Mutating an antibody Fv against a cytochrome b5 domain

The target, a cytochrome b5 domain-containing protein from Reichenbachiella sp.: MKTAVYSRQQLALRNGQDREEIWVAYKGKIYDVTASRLWRKGQHYEHCAGQDLTEELKDAPHTEKVFNKFEVIGELDHSTS

The starting antibody Fv: VH: QVQLVQSGAEVKKPGSSVKVSCKASGGTSSSNEISWVRQAPGQGLEWMGWIDSNYDMINYAQKFQGRVIITADESSNTAYMELNSLKSEDTAVYYCAKFFYTLITVGGDLKSELQAIWGQGTMVTVSS VL: DIVLTQTPLSLPVSLGDQASISCRSSQSLLDSNGDTYLHWYLQKPGQSPKLLIYKVSNRLSGVPDRFSGSGSGTDFTLKISRVEAEDLGVYFCSQDDKNPRLTFGAGTKLELK

The two are predicted to dock like this:
Amino acid sequence: MKTAVYSRQQLALRNGQDREEIWVAYKGKIYDVTASRLWRKGQHYEHCAGQDLTEELKDAPHTEKVFNKFEVIGELDHSTS
Amino acid sequence: QVQLVQSGAEVKKPGSSVKVSCKASGGTSSSNEISWVRQAPGQGLEWMGWIDSNYDMINYAQKFQGRVIITADESSNTAYMELNSLKSEDTAVYYCAKFFYTLITVGGDLKSELQAIWGQGTMVTVSS
Amino acid sequence: DIVLTQTPLSLPVSLGDQASISCRSSQSLLDSNGDTYLHWYLQKPGQSPKLLIYKVSNRLSGVPDRFSGSGSGTDFTLKISRVEAEDLGVYFCSQDDKNPRLTFGAGTKLELK
Repeated sequence: MKTAVYSRQQLALRNGQDREEIWVAYKGKIYDVTASRLWRKGQHYEHCAGQDLTEELKDAPHTEKVFNKFEVIGELDHSTS
Repeated sequence: QVQLVQSGAEVKKPGSSVKVSCKASGGTSSSNEISWVRQAPGQGLEWMGWIDSNYDMINYAQKFQGRVIITADESSNTAYMELNSLKSEDTAVYYCAKFFYTLITVGGDLKSELQAIWGQGTMVTVSS
Repeated sequence: DIVLTQTPLSLPVSLGDQASISCRSSQSLLDSNGDTYLHWYLQKPGQSPKLLIYKVSNRLSGVPDRFSGSGSGTDFTLKISRVEAEDLGVYFCSQDDKNPRLTFGAGTKLELK
């Protein structure tokens, strides 16, 4: 199975504002949340799309279930900090 | 081509409860949410509440808080709305609905278009 | 909750007339990103509502261009340039500015004189 790998810069463009796609990374995977009204214009509560939200969501309730039915686009490149 | 198919009409007595089902079929869901909206005969649309089926995240309209219970069964792609302590004023058609965005191309540009999918409605009649 | 007030509640027309339906919000619907989540539905007798226009002025694919939406802030209008028989029914405005919560106007019945 071949999985696309995206840089943080590529992810950052998919924030619903620079581009219409709305993507979020969590625990190394990138999810397409574009269809969600809860993520419209790349914002869900205080969180912005186009970012790795692993640390921001670690203490939030139901965080892993949030992405359960969204399509996995690929993996986030771990080469940058 | 998602379709929402609701359970059949019901006749209820005051003080009882009704539970309406809403099954998603005909494709993969592009969103995780179901809303419930009712319409009394000859009247407007009234939002009752909502569930995101993945998170057990639930929001109820204030008018129905304490009387409505919205649930989902992920294994059957079915959402439920239960209304308790029925009164004659609860006689209405009850709809489930999904609202979500799709990406479309307009003049070479990518744009989000809102989609609204409604069930066929379930008539609930409350009479003594 | 945000209250939407539609006027008129009944709009008798002849075919070919222009029709204009107003929706007023109890508070501004302009969000921080400059978007306005105000939508218009048509419900024909015995049918579920169908979305016509989203975010004030955007027609869904397949909706005739005789339908147009406009407005900003608290005041919104749906216009039908030349009413056809298939346009008869009840029109609702709706908002989801504080999603997931929705509210609806009371509806405007477009009917023949």

The site consists mostly of target loops, including the stretch from Thr34 to Tyr45 and the region around Glu20, with Asp32 on a strand and Lys65 and Val66 in a helix. Antibody residues are labelled heavy-chain or light-chain and numbered sequentially along each chain. All structures and outcomes here come from comparing computer models, and none has been measured. Each mutant is built on and compared with the incumbent, the best design so far.

The starting Fv has no reliable pose, so its residues have no assignable contacts. What does heavy-chain Trp50Met + Ser53Asp, both in CDR-H2, do?

Prediction: Binding is expected to strengthen greatly, and this mutant becomes the incumbent. Asp53 forms a salt bridge with target Lys69, while Met50 makes no consistent contact. The charge pair may anchor the loop, though removing the bulky tryptophan could also matter.

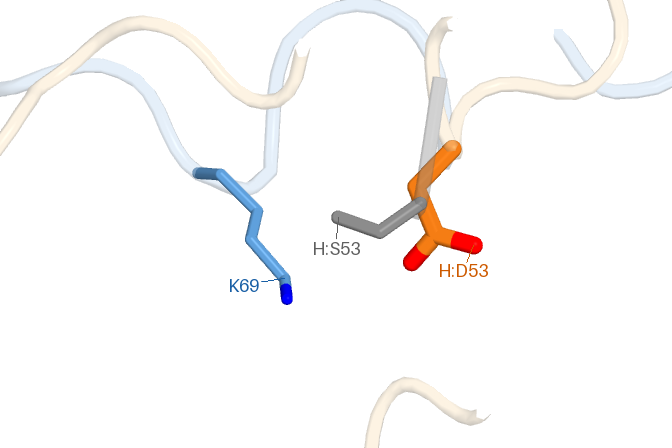
Heavy-chain Ser53Asp beside target Lys69, with the old side chain gray, the new one orange and the target blue. Here and below, any dashes link polar atoms that lie close in one sampled model; only those that persist from model to model count as bonds in the text.

Heavy-chain Asp52 rests against target Leu38, and heavy-chain Ser112 in CDR-H3 has a backbone hydrogen bond to target Glu20. How does Asp52Glu + Ser112Leu compare?

Prediction: It is superior by the score, and both mutations are kept. Glu52 retains target Leu38 and hydrogen-bonds to His44 and Tyr45, probably thanks to its extra methylene. Leu112 lies against target Glu20, and heavy-chain Met50 now meets target Leu38. Either mutation could supply the gain.

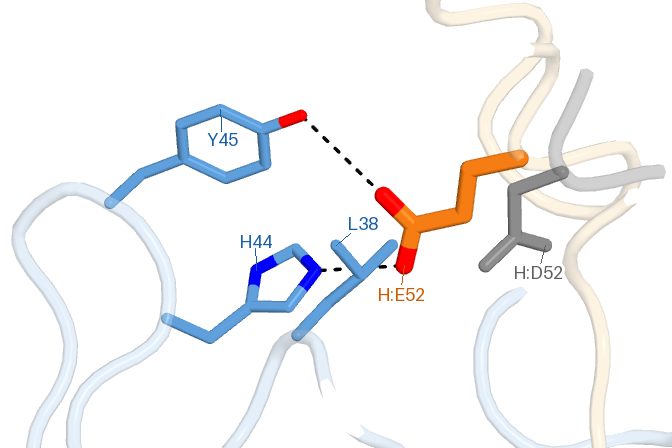
Heavy-chain Asp52Glu with target Leu38, His44 and Tyr45.

Heavy-chain Asn54 contacts target Val66 and Lys69, heavy-chain Phe100 grazes target Ala35, and light-chain Pro100 in CDR-L3 has a backbone hydrogen bond to target Arg37. What follows from heavy-chain Asn54Ser + Phe100Trp with light-chain Pro100Phe?

Prediction: Modelled affinity is much lower. Trp100 meets target Ala35 and the new phenylalanine covers Arg37, Leu38 and Arg40, but Ser54 keeps only Val66. Hydrogen bonds from heavy-chain Glu52 to target His44 and light-chain Asn99 to target Arg37 disappear. These losses may outweigh the added packing.

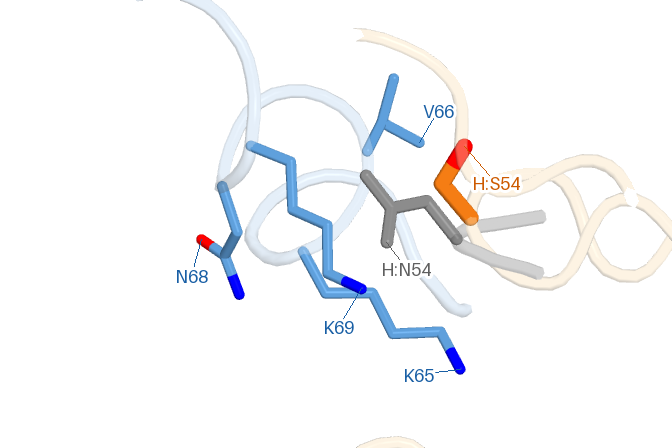
Heavy-chain Asn54Ser with target Lys65, Val66, Asn68 and Lys69.

In CDR-L1, light-chain Asp31 forms a salt bridge with target Lys41, and light-chain Tyr37 leans on target Arg40 and Lys41. What is the effect of Asp31Phe + Tyr37Phe?

Prediction: The pair is predicted to weaken binding sharply. Both rings touch target Lys41, and Phe37 still meets Arg40, but the salt bridge is gone. Stripping a charge and a hydroxyl from beside two basic residues is the likely cost.

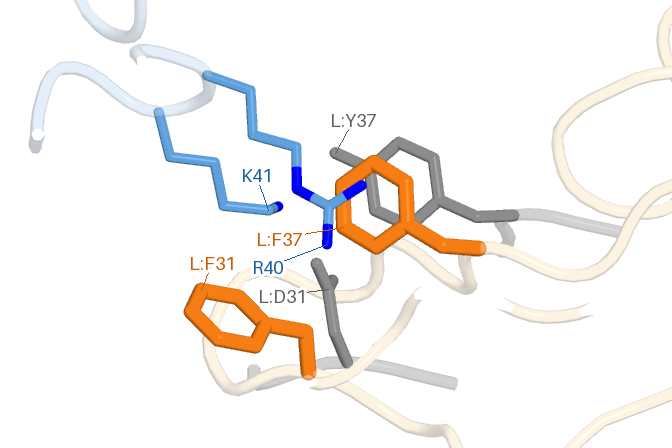
Light-chain Asp31Phe and Tyr37Phe with target Arg40 and Lys41.

Heavy-chain Leu112 sits against target Glu20, and light-chain Pro100 bonds to target Arg37 through its backbone. How does heavy-chain Leu112Val with light-chain Pro100Phe fare?

Prediction: This mutant is far inferior by the score. The phenylalanine again spans target Arg37, Leu38 and Arg40, while Val112 only brushes Glu20 and Thr34. Heavy-chain Met50, Glu52 and Met57 each lose an interaction, suggesting that CDR-H2 is less well seated.

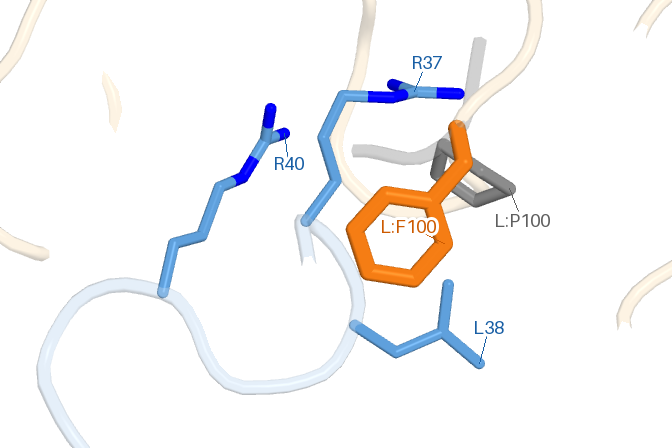
Light-chain Pro100Phe with target Arg37, Leu38 and Arg40.

Heavy-chain Glu33 in CDR-H1 pairs with target Arg37, and light-chain Asp31 with target Lys41. Light-chain Asn99 hydrogen-bonds to target Arg37 and touches Arg40. What happens with heavy-chain Glu33His and light-chain Asp31Glu + Asn99Glu?

Prediction: Computed affinity falls steeply, and no reliable pose remains. Histidine cannot replace the negative charge facing target Arg37, a plausible cause, although the light-chain mutations may contribute.

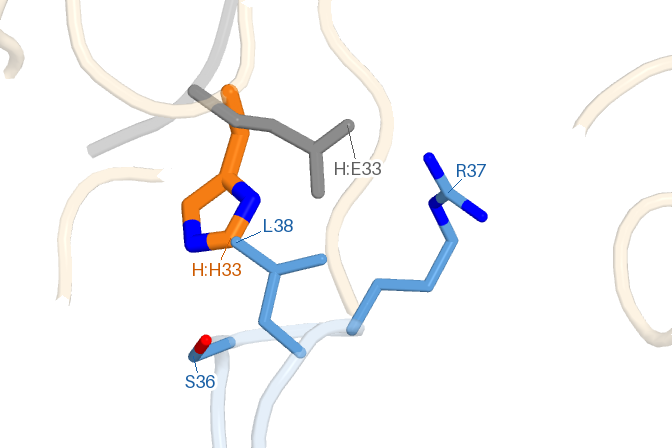
Heavy-chain Glu33His laid onto the incumbent's pose, with target Ser36, Arg37 and Leu38.

Light-chain Asp96 forms salt bridges with target Arg37 and Arg40, plus a backbone hydrogen bond to Arg40. Light-chain Leu102 just reaches target Arg37. What does Asp96Lys + Leu102Lys do?

Prediction: Binding is expected to be far weaker, and the model finds no dependable placement. Two lysines beside two target arginines probably turn attraction into repulsion.

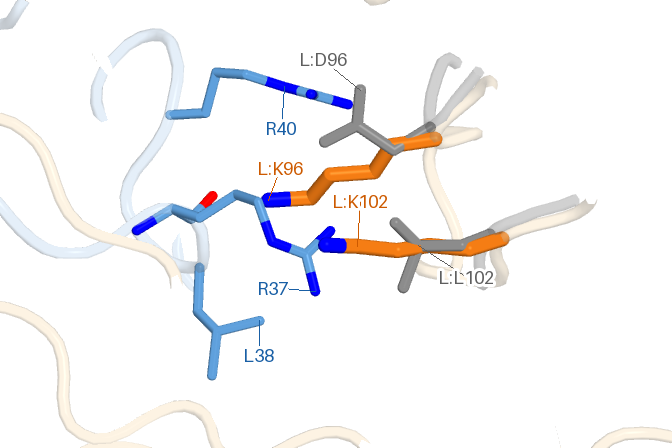
Light-chain Asp96Lys and Leu102Lys laid onto the incumbent's pose, with target Arg37, Leu38 and Arg40.

Heavy-chain Phe100 grazes target Ala35, heavy-chain Leu103 lies against target Glu21, and light-chain Pro100 has its backbone bond to target Arg37. How does heavy-chain Phe100Trp + Leu103Lys with light-chain Pro100Phe compare?

Prediction: Predicted affinity is higher, and all three mutations enter the incumbent. Lys103 forms a salt bridge with target Asp32 and rests on Thr34. The light-chain phenylalanine covers target Arg37, Leu38 and Arg40, while Trp100 only skims Ala35. Heavy-chain Asn32 gains a hydrogen bond to target Ser36, though light-chain Asn99 loses its arginine contacts.

The same two aromatic mutations scored far worse alongside heavy-chain Asn54Ser. The difference therefore lies in adding Lys103, retaining Asn54, or both.

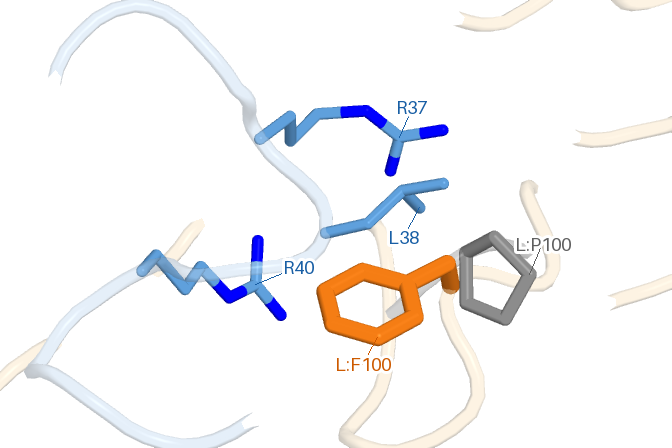
Light-chain Pro100Phe with target Arg37, Leu38 and Arg40.

Heavy-chain Leu112 now contacts target Glu20 and Thr34, and light-chain Phe100 covers target Arg37, Leu38 and Arg40. What comes of heavy-chain Leu112Phe with light-chain Phe100Tyr?

Prediction: The mutant is markedly inferior by the score. Phe112 keeps both neighbours. Tyr100 hydrogen-bonds to the target backbone at Leu38 and Tyr45 but leaves Arg37, and heavy-chain Lys103 loses target Asp32 and Thr34. The new hydrogen bonds apparently do not repay these losses.

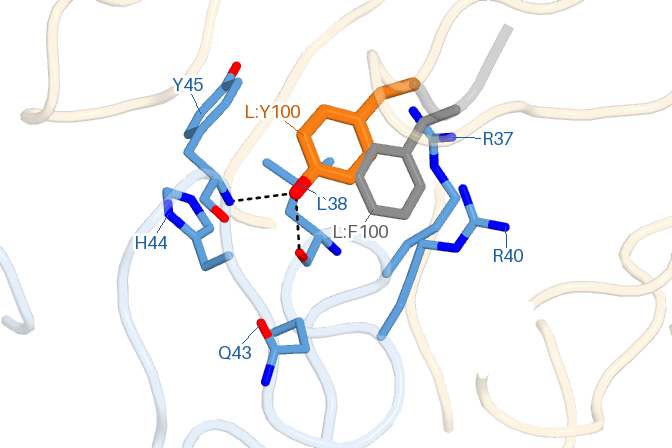
Light-chain Phe100Tyr with target Arg37, Leu38, Arg40, Gln43, His44 and Tyr45.

Heavy-chain Glu52 touches target Leu38 and hydrogen-bonds to His44, heavy-chain Met57 rests on target Tyr45, and light-chain Asp96 bridges target Arg37 and Arg40. What about heavy-chain Glu52Asp + Met57Lys with light-chain Asp96Glu?

Prediction: These mutations are predicted to weaken binding. Glu96 keeps both salt bridges and Lys57 still meets target Tyr45, but Asp52 no longer reaches His44. The salt bridge from heavy-chain Asp53 to target Lys69 also breaks, so the trouble may lie in CDR-H2.

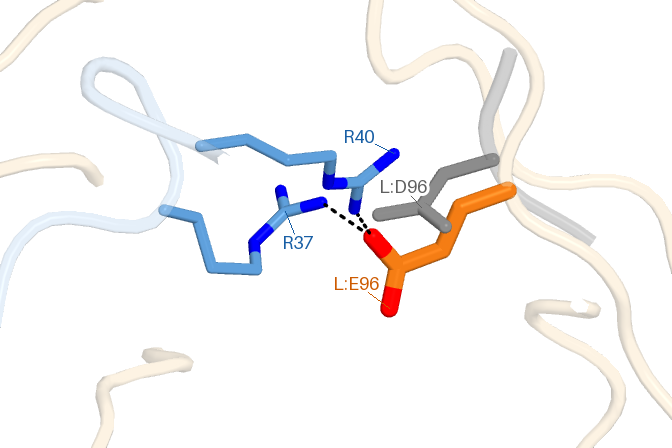
Light-chain Asp96Glu with target Arg37 and Arg40.

Heavy-chain Tyr101 shares a backbone-to-backbone hydrogen bond with target Ala35 and presses on Ala35 and Arg37. Light-chain Phe100 spans target Arg37, Leu38 and Arg40. How does heavy-chain Tyr101Ala with light-chain Phe100Leu fare?

Prediction: Modelled affinity drops a long way. Ala101 keeps the backbone bond but loses target Arg37, and Leu100 loses Arg40. Flat aromatic rings pack well against arginine, which may explain why smaller aliphatic groups do poorly here.

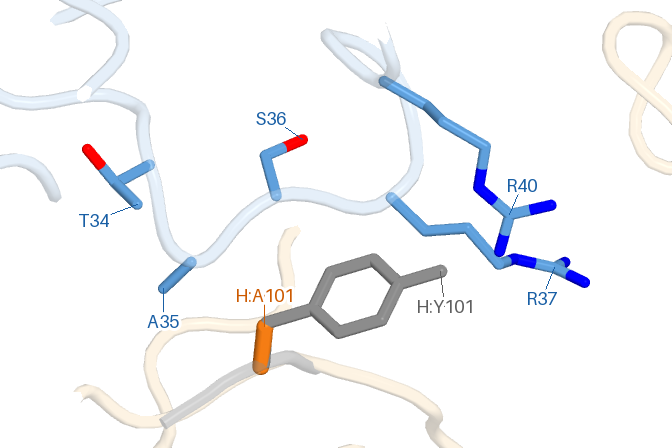
Heavy-chain Tyr101Ala with target Thr34, Ala35, Ser36, Arg37 and Arg40.

Heavy-chain Glu33 pairs with target Arg37 and touches Leu38, while heavy-chain Asp53 pairs with target Lys69. What is the result of Glu33Ser + Asp53Ser?

Prediction: Expected binding is much weaker, and the Fv adopts a different pose. Ser33 just grazes target Asp18, and Ser53 has no lasting partner. The two salt bridges together probably held the orientation.

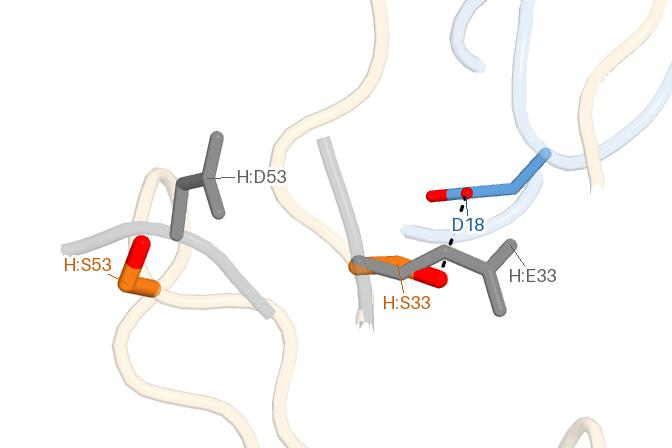
Heavy-chain Glu33Ser and Asp53Ser, with the incumbent laid onto the mutant's pose and target Asp18 drawn.

Heavy-chain Glu52 contacts target Leu38 and His44, and heavy-chain Met57 contacts target Tyr45. What does Glu52Asp + Met57Glu do?

Prediction: By the score it is far inferior. Glu57 stays on target Tyr45, Asp52 keeps only Leu38, and heavy-chain Asn32 loses target Ser36 and Phe70. Both mutants that shorten Glu52 lose the His44 bond, which suggests that reach matters, but both also put a charge at position 57.

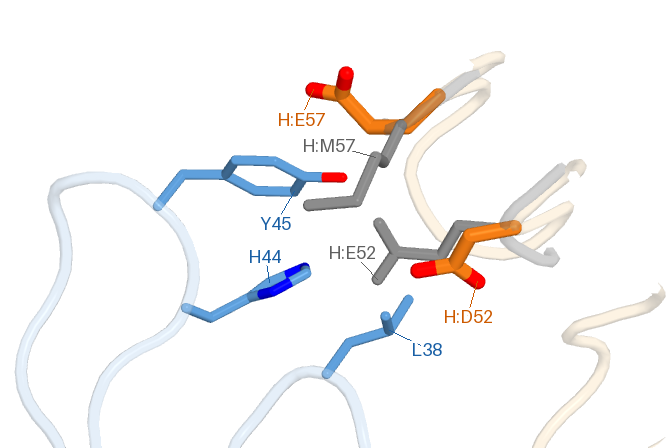
Heavy-chain Glu52Asp and Met57Glu with target Leu38, His44 and Tyr45.

Heavy-chain Leu110 in CDR-H3 lies against target Glu20 and Glu21, and light-chain Phe100 against target Arg37, Leu38 and Arg40. How does heavy-chain Leu110Val with light-chain Phe100Leu compare?

Prediction: Predicted affinity is lower. Val110 scarcely reaches target Glu20, Leu100 again misses Arg40, and heavy-chain Glu33 and Met50 lose target Leu38. The smaller side chains seem to loosen the packing.

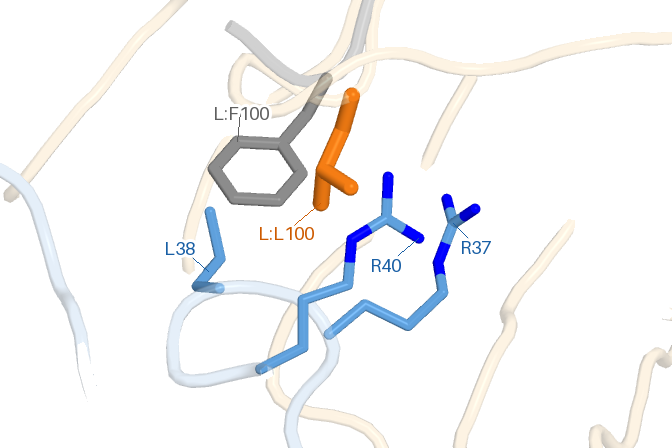
Light-chain Phe100Leu with target Arg37, Leu38 and Arg40.

Heavy-chain Glu33 has its salt bridge to target Arg37, and light-chain Asp97 a backbone hydrogen bond to target Arg40. What follows from heavy-chain Glu33Val with light-chain Asp97Gly?

Prediction: The pair is predicted to weaken binding severely, leaving no trustworthy pose. Valine removes the charge facing target Arg37, and glycine may make CDR-L3 too flexible.

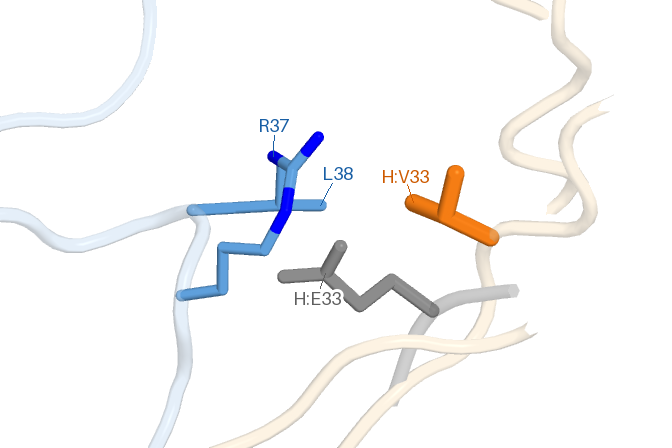
Heavy-chain Glu33Val with target Arg37 and Leu38.

Heavy-chain Glu33 contacts target Arg37 and Leu38, and heavy-chain Leu112 contacts target Glu20 and Thr34. Light-chain Asn33 hydrogen-bonds to target Gln17 and touches Lys41. What is the effect of heavy-chain Glu33Met + Leu112Thr with light-chain Asn33Leu?

Prediction: Computed affinity is far lower, again without a settled pose. Every replacement of Glu33 has lost or changed the pose, pointing to its charge as an anchor, although none was made alone.

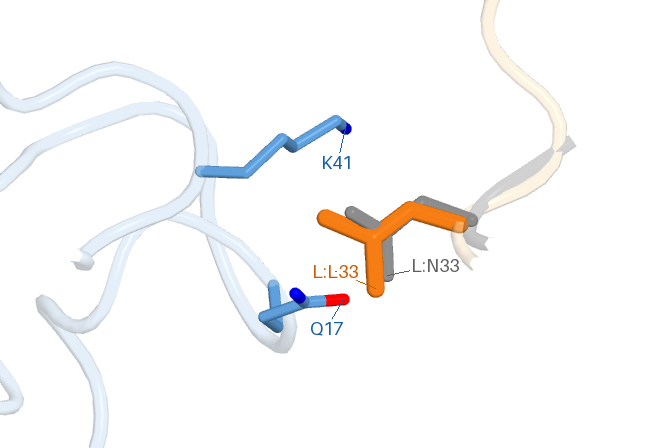
Light-chain Asn33Leu laid onto the incumbent's pose, with target Gln17 and Lys41.

The best design overall carries heavy-chain Trp50Met + Asp52Glu + Ser53Asp + Phe100Trp + Leu103Lys + Ser112Leu and light-chain Pro100Phe. It is far superior to the start by the score, and its predicted interface is moderately confident.

Its sequence: VH: QVQLVQSGAEVKKPGSSVKVSCKASGGTSSSNEISWVRQAPGQGLEWMGMIEDNYDMINYAQKFQGRVIITADESSNTAYMELNSLKSEDTAVYYCAKFWYTKITVGGDLKLELQAIWGQGTMVTVSS VL: DIVLTQTPLSLPVSLGDQASISCRSSQSLLDSNGDTYLHWYLQKPGQSPKLLIYKVSNRLSGVPDRFSGSGSGTDFTLKISRVEAEDLGVYFCSQDDKNFRLTFGAGTKLELK

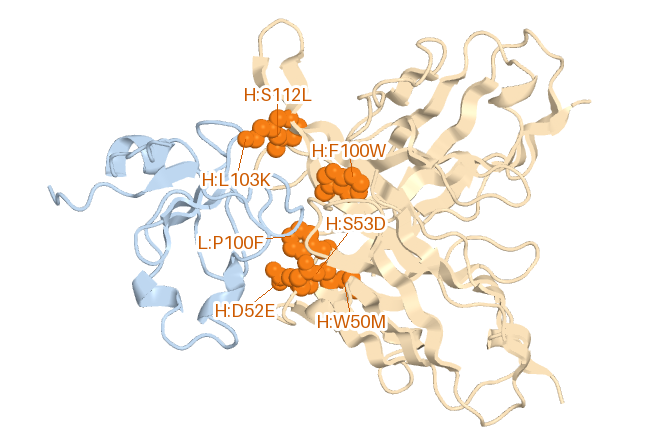
The final complex, with the target pale blue, the Fv pale orange and the mutated side chains as orange spheres.

The predictions favor acids facing this target's basic residues: heavy-chain Glu33 at Arg37, light-chain Asp96 at Arg37 and Arg40, heavy-chain Asp53 at Lys69, and light-chain Asp35 at Lys41. Positive charge fits at heavy-chain Lys103, opposite target Asp32. Aromatic rings at heavy-chain Tyr101 and light-chain Tyr37 and Phe100 cover the target arginines.

Around this core, the models prefer heavy-chain Glu52 reaching target His44, heavy-chain Met50 and Met57 on target Leu38 and Tyr45, and heavy-chain Leu110 and Leu112 beside target Glu20. Heavy-chain Asn32 and Asn54 and light-chain Asn33 add hydrogen bonds to target Ser36, the Lys65 backbone and Gln17, respectively.

The predictions disfavor removing the paired acids, placing lysines near the target arginines, and shrinking the packing side chains. Because every mutant combines mutations, each preference for a single position remains an inference.